# What a small binder needs against an Acetobacter lysozyme inhibitor: substitutions from L47F to R21I with A58P

The residue to notice first on this target is a tyrosine on an exposed strand. It offers a broad aromatic face with a polar hydroxyl at its edge, and it sits among leucines, a valine and a proline. A binder here has to cover greasy surface while still satisfying the polar groups of the strands around it.

The target is the inhibitor of vertebrate lysozyme from Acetobacter, possibly a single domain of it. The binder is a 67-residue minibinder. Nothing here was measured in a lab: structures and binding outcomes alike are computational predictions.

Target sequence: MKHILLLTGLALGLAGAATAHAESGKKQASAMDLSNYAAEVAQNPKNATAYRTMAALPDWVKTGRGTSSPTRPITISGKRYLVGHICEPHNCAQNQMDVLFAEDGKKAWGLVSTHVGKTLYQLPLGDPDEALMTALLASYHAENPDEGKP

Starting binder sequence: MRLLDADDEQLDEAGEELSERFGRPIEVEREGDLVVAYIPGLDLAFLPTDEGDEPPSAEDYRRARRQ

The two are predicted to dock like this:
């Protein structure tokens, strides 16, 4: 487990400053940080048709406009995908979705997760097979570590 | 596979809550050893996982779809 990296770095931006141009902001000044976020990937013309076909439910699922995390590449059964996480604005703990985007942009799969009481209800979208479902579940658990079981 | 330890009233309440969240009717019913929350018209279903249990398999989802 060591990918952490990090960075931390910012911890110190040197307190005093109000920060004009201090840019450690290297990670902040770059707009590309946003273009690889799941919501932006879902809306990118490359992926948007596949995403909307998969996400035929209303609201934040259908549009992909939610709070999201950066996507990351993953290999499943020898094929490459991007995996990301999107949640309902202002209600992320209750309503979430993990999404896989095919590398070629032609398909997407999702797993919508919501709680009723202590029971987790999950809905797969796009008809993921077992390997894709496993990856979506792993993404859910990575984003929700406190739901690990005792 | 797992069973929710809920009575019918609790399942109906879950269906109402899911219906409200997703803006369409969602019916929660028991089907054999599964509890299934159906979304009529879309051939889609949520399956539940109780705290501490293993999640449903892809095969469980295929069994749960109507039609």
């Amino acid at each position: 487990m060591k990918h952490i990296l990090l960075l931390t770095g910012l911890a110190l931006g040197l307190a005093g400053a109000a920060t004009a141009h201090a840019e450690s902001g290297k990670k902040q000044a770059s707009a590309m940080d946003l273009s690889n976020y799941a919501a932006e990937v879902a809306q990118n013309p490359k992926n948007a048709t596949a995403y909307r076909t998969m996400a035929a439910l209303p609201d934040w699922v259908k549009t992909g406009r939610g709070t999201s995390s950066p996507t990351r590449p993953i290999t499943i059964s020898g094929k490459r995908y991007l995996v990301g996480h999107i949640c309902e604005p202002h209600n992320c703990a209750q309503n979430q979705m993990d999404v896989l985007f095919a590398e070629d942009g032609k398909k997407a799969w999702g797993l919508v997760s919501t709680h009723v009481g202590k029971t987790l209800y999950q809905l797969p979208l796009g008809d993921p097979d077992e390997a894709l479902m496993t990856a979506l579940l792993a993404s859910y658990h990575a984003e929700n570590p406190d739901e690990g079981k005792p | 596979m797992r069973l929710l330890d809920a009575d019918d009233e609790q399942l109906d309440e879950a269906g109402e809550e899911l219906s409200e969240r997703f803006g369409r009717p969602i019916e929660v019913e028991r089907e054999g050893d599964l509890v299934v929350a159906y979304i009529p018209g879309l051939d889609l279903a949520f399956l539940p996982t109780d705290e501490g249990d293993e999640p449903p398999s892809a095969e469980d989802y295929r069994r749960a779809r109507r039609q």

The tyrosine is the target's Tyr121. In the starting model, the binder reached it with Leu18 from helix 1, Ala37 from strand 2, and Phe46 and Pro48 from strand 3. Helix 1 also placed Glu17 on Val116, Phe22 on Val112 and Thr114, and Arg21 in hydrogen bonds with Gln94, Thr114 and the backbone of His115. Strand 3 paired with the target through backbone hydrogen bonds from Leu47 to Gln122 and from Thr49 to Leu120. Further along, Pro55 touched Leu137, Ala58 touched Glu130, Tyr61 covered Gln122, Pro124 and Met133, and Arg65 formed a salt bridge with Asp127.

Each design below changed the running best at that moment, and was compared with it.

## L47F

Looking at L47F, the predicted binding verdict was unfavorable. Leu47 sits mid-strand 3, where its backbone hydrogen-bonded with the target's Gln122. Phe47 kept that bond and added contact with Pro124. Elsewhere, though, the binder's Pro55 lost Leu137, Tyr61 lost its hydrogen bond to the backbone of Gln122, and the binder's Glu59 came near the target's Glu130, a like charge. The bulkier ring probably cost more around it than it gained. Leu47 stayed.

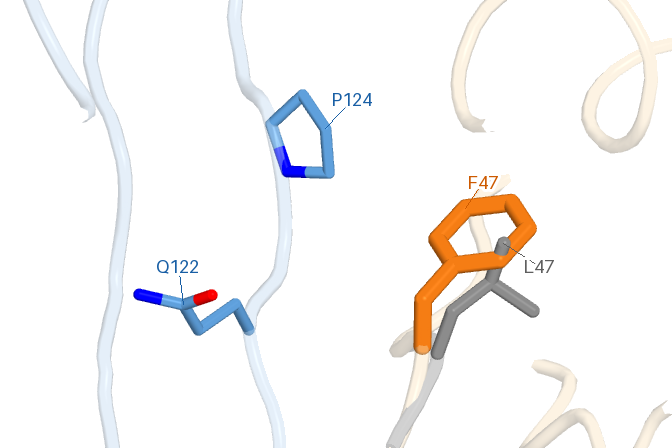
Close-up of L47F, with the old side chain in gray, the new one in orange, and the target's Gln122 and Pro124 in blue. Here and below, any dashes link polar atoms that lie close in one sampled model; the text counts only contacts that most of the models share.

## E17V and L18K

When you put E17V and L18K into the binder, predicted affinity for the target fell sharply. Both positions are on helix 1. Glu17 had rested on the target's Val116, and Leu18 on Val116 and Tyr121. The model gave no trustworthy placement for the altered binder, so its new contacts can't be read. A lysine facing valine and tyrosine is a likely problem, since its charge is poorly suited to a greasy patch, but the pair was never separated. Neither substitution was kept.

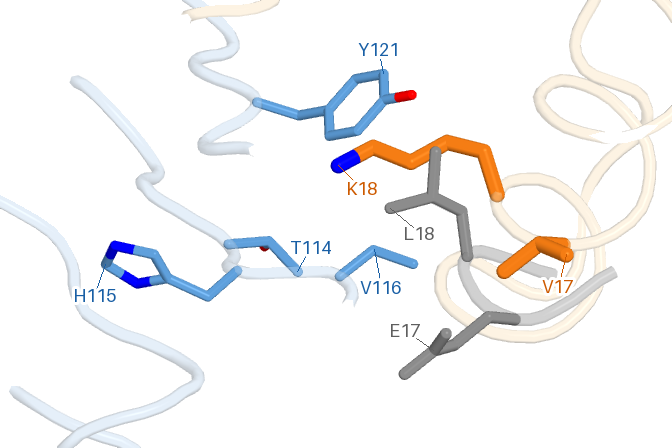
Close-up of E17V and L18K, with the target's Thr114, His115, Val116 and Tyr121.

## L47K

Against the target, the L47K form was predicted to perform far worse than the running best. This was strand 3 again, and the backbone hydrogen bond with the target's Gln122 survived again. Lys47 made no side-chain contact of its own, although the binder's Arg24 and Ile39 both picked up Leu57. The likeliest reason is the swap of a greasy side chain for a charged one with no partner. Leu47 stayed.

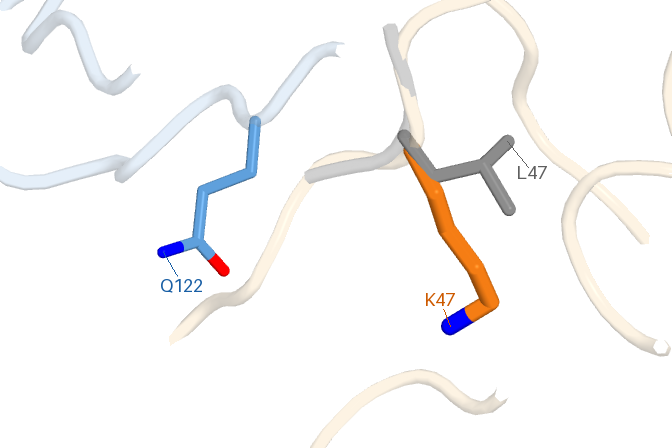
Close-up of L47K, with the target's Gln122.

## F46L

Looking at F46L, the predicted binding verdict was favorable. Position 46 is on strand 3, where Phe46 covered the target's Tyr121, Gln122 and Leu123. Leu46 covered the same three residues, and the binder's Arg24 gained contact with Leu57. A smaller greasy side chain seems to have been enough here, though the contacts alone barely explain the gain. F46L was carried forward, making this the running best.

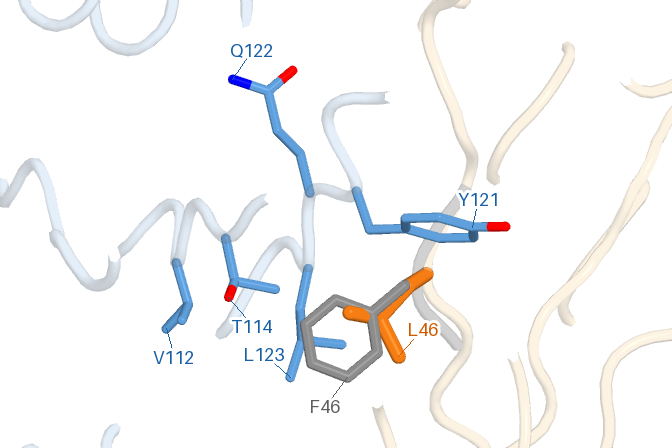
Close-up of F46L, with the target's Val112, Thr114, Tyr121, Gln122 and Leu123.

## T49A and Y61T

When you put T49A and Y61T into the binder, predicted affinity for the target fell sharply. Thr49, on strand 3, had paired backbone to backbone with the target's Leu120. Tyr61, on helix 2, had hydrogen-bonded to the backbone of Gln122 while covering Pro124 and Met133. No reliable pose came back for the new version. Threonine is much smaller than tyrosine and has no ring, so lost coverage at 61 is a reasonable suspect, but the two changes can't be told apart. Both were dropped.

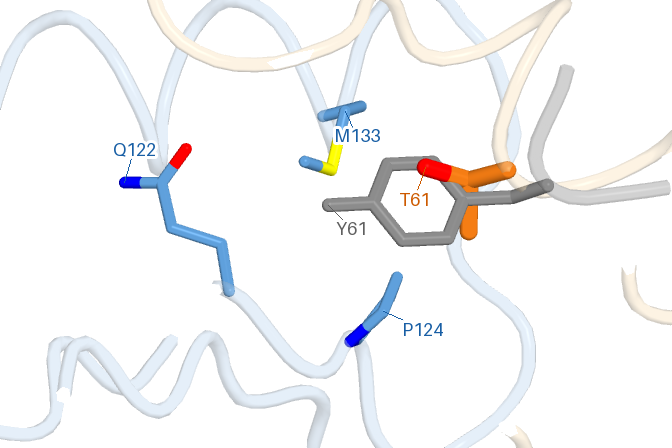
Close-up of Y61T, with the target's Gln122, Pro124 and Met133.

## F22T and P48E

Against the target, the form with F22T and P48E was predicted to perform far worse than the running best. Phe22, on helix 1, had filled a pocket of contacts with the target's Leu57, Pro58, Val112 and Thr114. Pro48, on strand 3, had rested against Tyr121. The predicted pose was too uncertain to show what replaced them. Both substitutions put polar or charged groups where greasy contact had been, which probably hurt, in shares that can't be divided. Neither was kept.

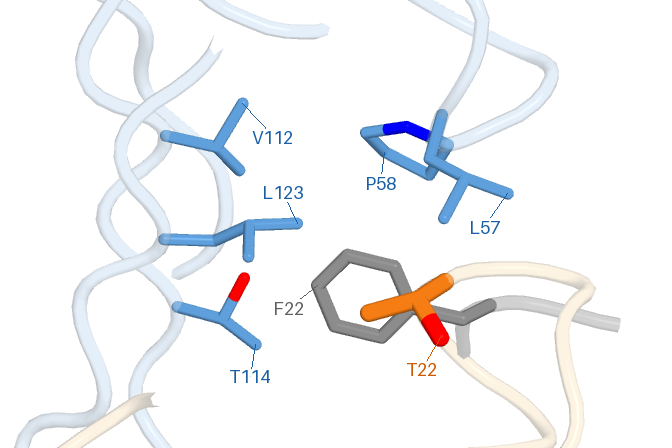
Close-up of F22T, with the target's Leu57, Pro58, Val112, Thr114 and Leu123.

## E54P

Looking at E54P, the predicted binding verdict was neutral. Glu54 sits in the loop between strand 3 and helix 2, and it had no lasting contact with the target. Pro54 had none either, which fits the flat result. The running best kept Glu54.

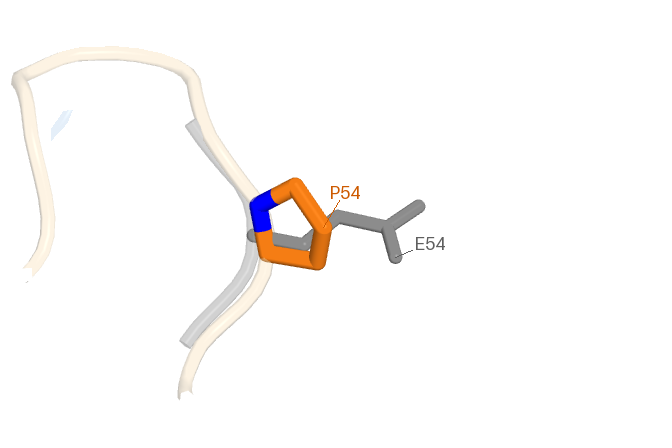
Close-up of E54P, with no target residue close enough to be drawn.

## R24F

When you put R24F into the binder, predicted affinity for the target fell sharply. Arg24 lies in the loop after helix 1, and it rested on the target's Leu57. Phe24 touched Leu57 too, while the binder's Ile39 lost Leu123. That is a small change in contacts for so large a predicted drop, so the contacts don't really explain it. Arg24 stayed.

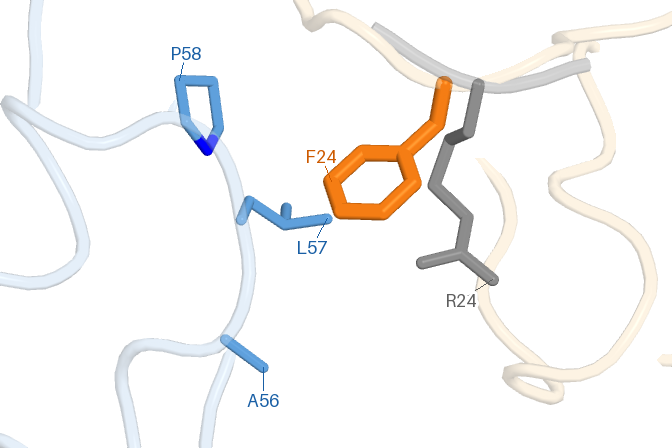
Close-up of R24F, with the target's Ala56, Leu57 and Pro58.

## I39V and T49K

Against the target, the form with I39V and T49K was predicted to perform worse than the running best. Ile39, on strand 2, had reached the target's Leu57 and Leu123; the shorter Val39 reached only Leu57. At position 49 on strand 3, lysine kept the backbone hydrogen bond with Leu120 and added side-chain contact with the same residue. The lost reach at 39 may have mattered, but the substitutions came together and neither can be blamed alone. Both were dropped.

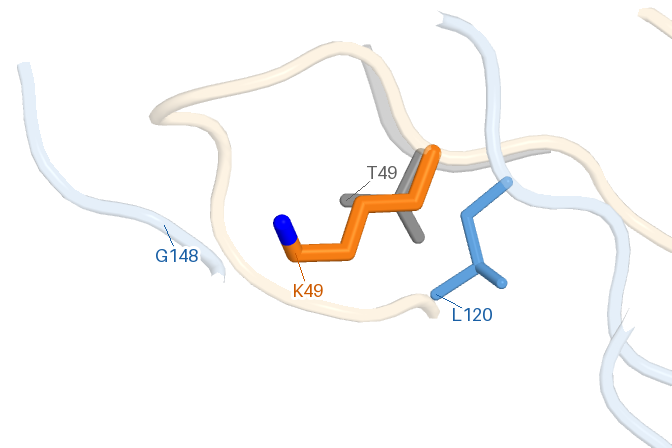
Close-up of T49K, with the target's Leu120 and Gly148.

## R21I and L46Q

Looking at R21I with L46Q, the predicted binding verdict was strongly unfavorable. Arg21, on helix 1, had touched the target's Gln94 and hydrogen-bonded to Thr114 and to the backbone of His115. Leu46, on strand 3, had covered Tyr121, Gln122 and Leu123. The new interface couldn't be modelled with confidence. Isoleucine can't make the side-chain hydrogen bonds that arginine did, and glutamine is a polar stand-in on a largely greasy spot, so either could have contributed. Arg21 and Leu46 stayed.

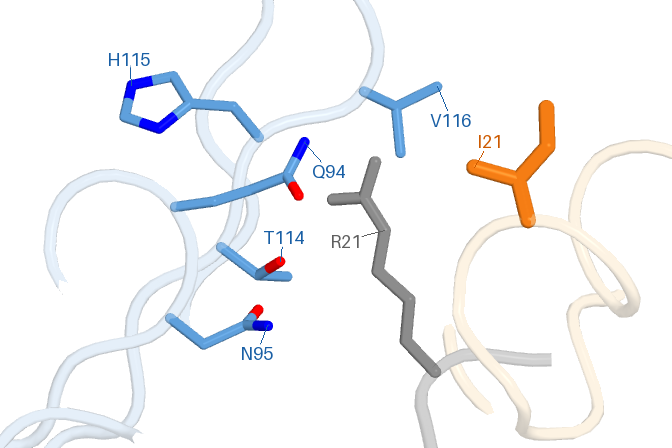
Close-up of R21I, with the variant laid onto the earlier design's pose and the target's Gln94, Asn95, Thr114, His115 and Val116.

## A58L and R65N

When you put A58L and R65N into the binder, predicted affinity for the target held about steady. Ala58, on helix 2, had touched the target's Glu130; Leu58 spread over Asp129, Glu130 and Met133. Arg65, in the C-terminal loop, lost its salt bridge with Asp127, and Asn65 made no lasting contact in its place. Leu44 also let go of Leu125, and Tyr61 of Met133. Extra contact at 58 may have offset the lost charge pair, but this test can't confirm that. Neither substitution was carried forward.

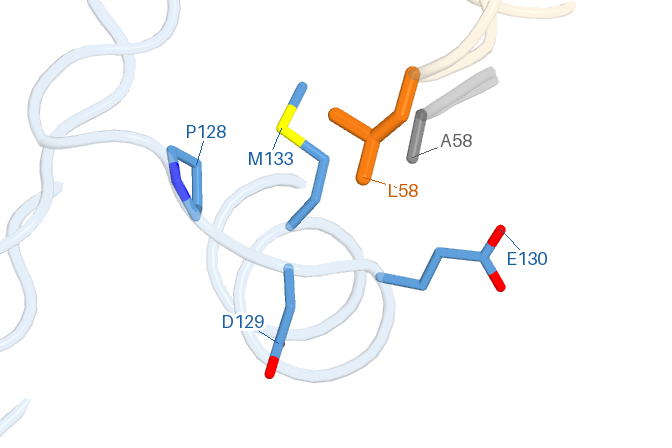
Close-up of A58L, with the target's Pro128, Asp129, Glu130 and Met133.

## E54P and P55L

Against the target, the form with E54P and P55L was predicted to perform better than the running best. Both positions are in the loop before helix 2. Pro54 came only marginally near the target's Gly148, where Glu54 had touched nothing. Pro55 had rested on Leu137; Leu55 held Leu137 and added Gly148. Thr49 also gained Leu120 and Ala58 gained Met133, while Leu44 lost Leu123 and Leu125. Since E54P alone had been neutral on the same background, the gain probably came from P55L or from the pairing, with leucine offering a longer greasy side chain. Both were carried forward alongside F46L as the new running best.

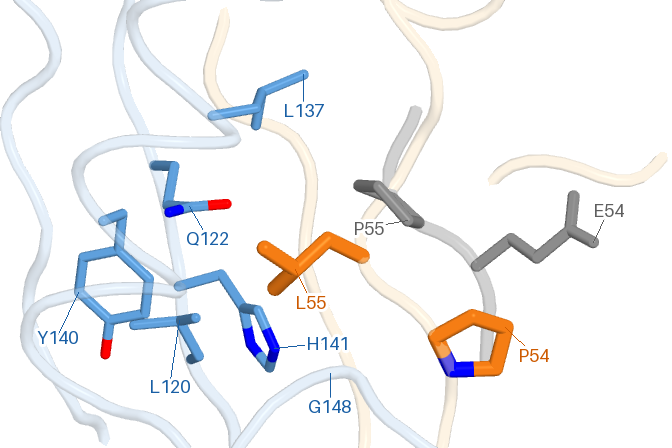
Close-up of E54P and P55L, with the target's Leu120, Gln122, Leu137, Tyr140, His141 and Gly148.

## L3F and R21M

Looking at L3F with R21M, the predicted binding verdict was unfavorable. Leu3, near the N-terminus, had touched the target's Thr119; Phe3 kept that and added Tyr121. On helix 1, Met21 touched Thr114 and Val116 but gave up Arg21's hydrogen bonds to Thr114 and the backbone of His115. The binder's Glu51 gained a backbone hydrogen bond with Lys118, while Leu18 lost Val116 and Ala37 lost Tyr121. Losing arginine's polar contacts is a plausible cost, though L3F was never tested alone. Both were dropped.

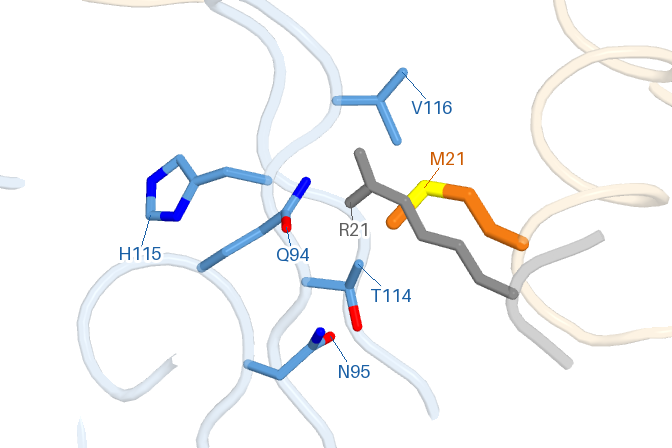
Close-up of R21M, with the target's Gln94, Asn95, Thr114, His115 and Val116.

## A14L and L55A

When you put A14L and L55A into the binder, predicted affinity for the target fell sharply. On helix 1, Ala14 had just grazed the target's Tyr121, and Leu14 met both Val116 and Tyr121. In the loop, Ala55 kept Leu137 but lost Gly148. Three other binder residues lost contacts: Leu3 with Thr119, Ala37 with Tyr121, and Thr49 with Leu120. Ala58's backbone gained a hydrogen bond to Glu130, and Tyr61 gained Gln122. The shorter side chain at 55 may have been part of the trouble, but the larger one at 14 can't be excluded. Neither was kept.

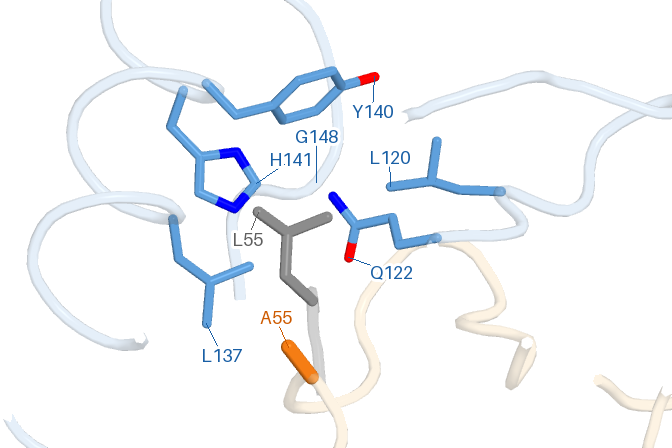
Close-up of L55A, with the target's Leu120, Gln122, Leu137, Tyr140, His141 and Gly148.

## G52S and A58K

Against the target, the form with G52S and A58K was predicted to perform far worse than the running best. Position 52, in the loop after strand 3, had no lasting target contact before or after. On helix 2, Lys58 gave up Ala58's contacts with the target's Glu130 and Met133 for a salt bridge with Asp127, a residue Arg65 already engaged. Phe22 also lost Leu123, and Thr49 lost Leu120. The new charge pair evidently didn't make up for the predicted losses, whichever substitution caused them. Both were dropped.

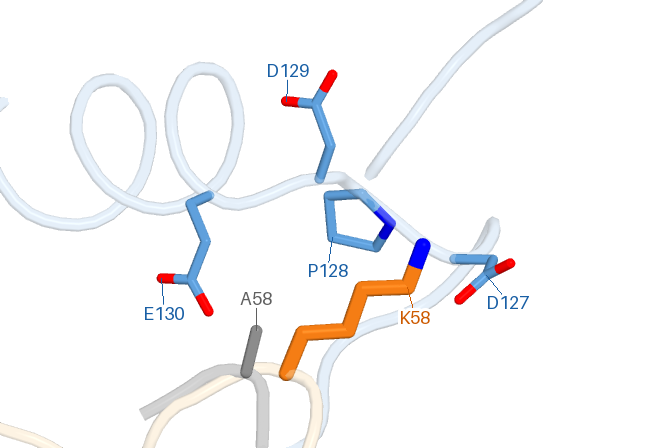
Close-up of A58K, with the old binder laid onto the new pose and the target's Asp127, Pro128, Asp129 and Glu130.

## R21L and R24F

Looking at R21L with R24F, the predicted binding verdict was unfavorable. Leu21, on helix 1, touched the target's Val116 but lost Arg21's hydrogen bonds to Thr114 and the backbone of His115. In the loop, Phe24 rested on Leu57 just as Arg24 had. Leu18 lost Val116 and Phe22 lost Val112, while Glu51 gained a backbone hydrogen bond with Lys118. R24F had already looked poor by itself, so it may account for much of this result. Both arginines stayed.

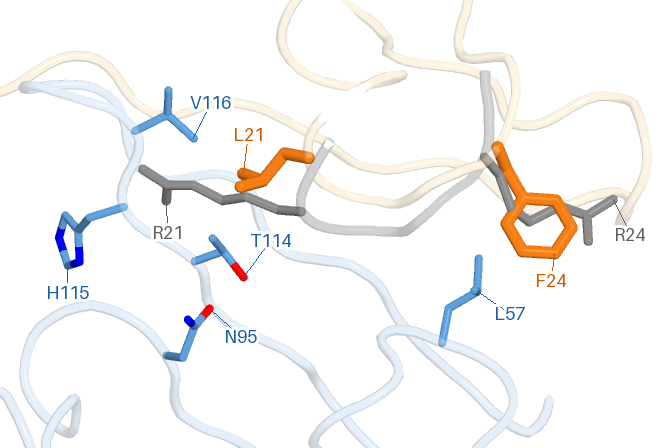
Close-up of R21L and R24F, with the target's Leu57, Asn95, Thr114, His115 and Val116.

## F22L and L47Y

When you put F22L and L47Y into the binder, predicted affinity for the target fell sharply. On helix 1, Phe22 had touched the target's Leu57, Pro58, Val112, Thr114 and Leu123; Leu22 kept only Pro58. On strand 3, Tyr47 held the backbone hydrogen bond with Gln122 and added no side-chain contact. Leu55 swapped Gly148 for Tyr140. The smaller side chain at 22 probably left surface uncovered, though L47Y may have added to the damage. Neither was kept.

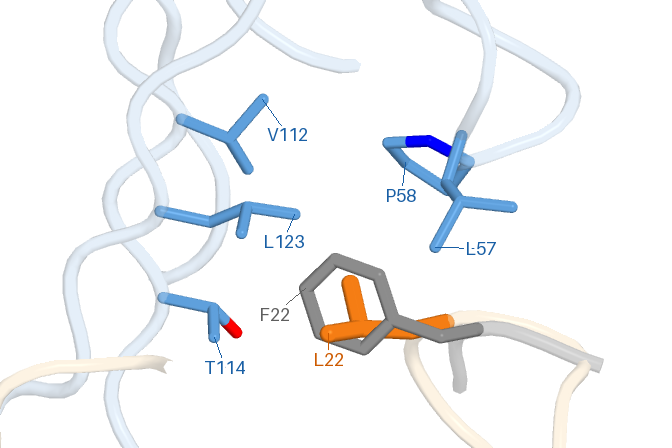
Close-up of F22L, with the target's Leu57, Pro58, Val112, Thr114 and Leu123.

## R21I and A58P

Against the target, the form with R21I and A58P was predicted to perform about on a par with the running best. Ile21, on helix 1, swapped Arg21's hydrogen bonds for contact with the target's Val116. On helix 2, Pro58 kept Glu130 and Met133 and added Thr134 and Leu137. Leu18 lost Val116 and Phe22 lost Val112. The wider contact at 58 may have balanced the loss at 21, but the two were not separated. The running best was left unchanged.

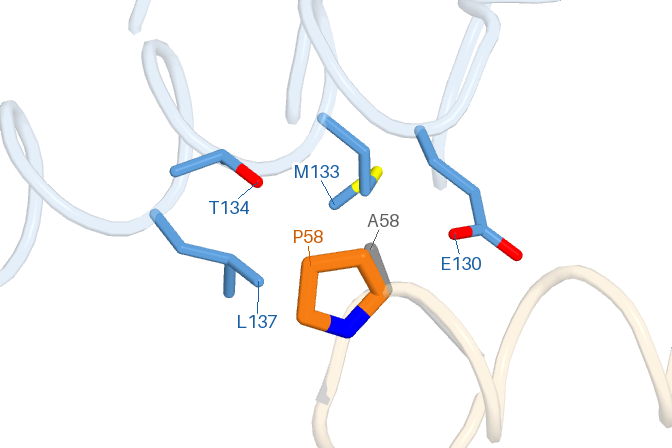
Close-up of A58P, with the target's Glu130, Met133, Thr134 and Leu137.

## The final design

The overall best was the starting binder plus F46L, E54P and P55L, and it was predicted to bind far better than the start.

Final binder sequence: MRLLDADDEQLDEAGEELSERFGRPIEVEREGDLVVAYIPGLDLALLPTDEGDPLPSAEDYRRARRQ

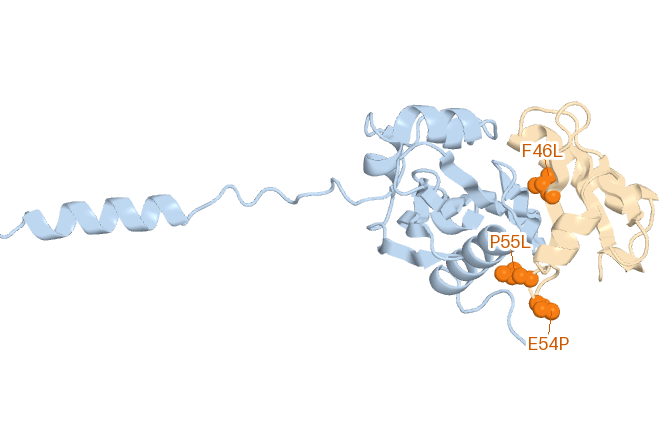
The whole final complex, with the target in pale blue, the binder in pale orange, and the side chains that differ from the start as orange spheres.

## What this target wants from a binder

The predictions favor a greasy core built around the target's Tyr121, with polar contacts at selected points. On helix 1, Leu18 and Phe22 carry that core. Position 22 seems to want a large aromatic, since threonine and leucine both came with large predicted losses, each alongside another substitution. Arg21 supplies hydrogen bonds to Thr114 and the backbone of His115. Replacing it usually accompanied a worse prediction, but one pairing broke even, so it looks useful rather than proven essential.

On strand 3, leucine is favored at 46 and 47. At 46 it beat phenylalanine in a clean comparison. At 47, phenylalanine and lysine each lost on their own even though the backbone bond to Gln122 survived, so keeping that bond isn't enough. Arg24 is also worth keeping: phenylalanine there fared badly alone, for reasons the contacts don't show.

In the loop before helix 2, a leucine at 55 that reaches Leu137 and Gly148 looks favorable, while position 54 matters little by itself. On helix 2, position 58 appears to tolerate small or greasy side chains, and lysine is best avoided, with the caution that every change there came with a partner. Tyr61 is worth keeping for its cover over Pro124 and Met133, though it too was only changed in company. Above all, the predictions advise against placing charge on the greasy strand surface, and against assuming that one new contact, even a salt bridge, will pay for several lost ones.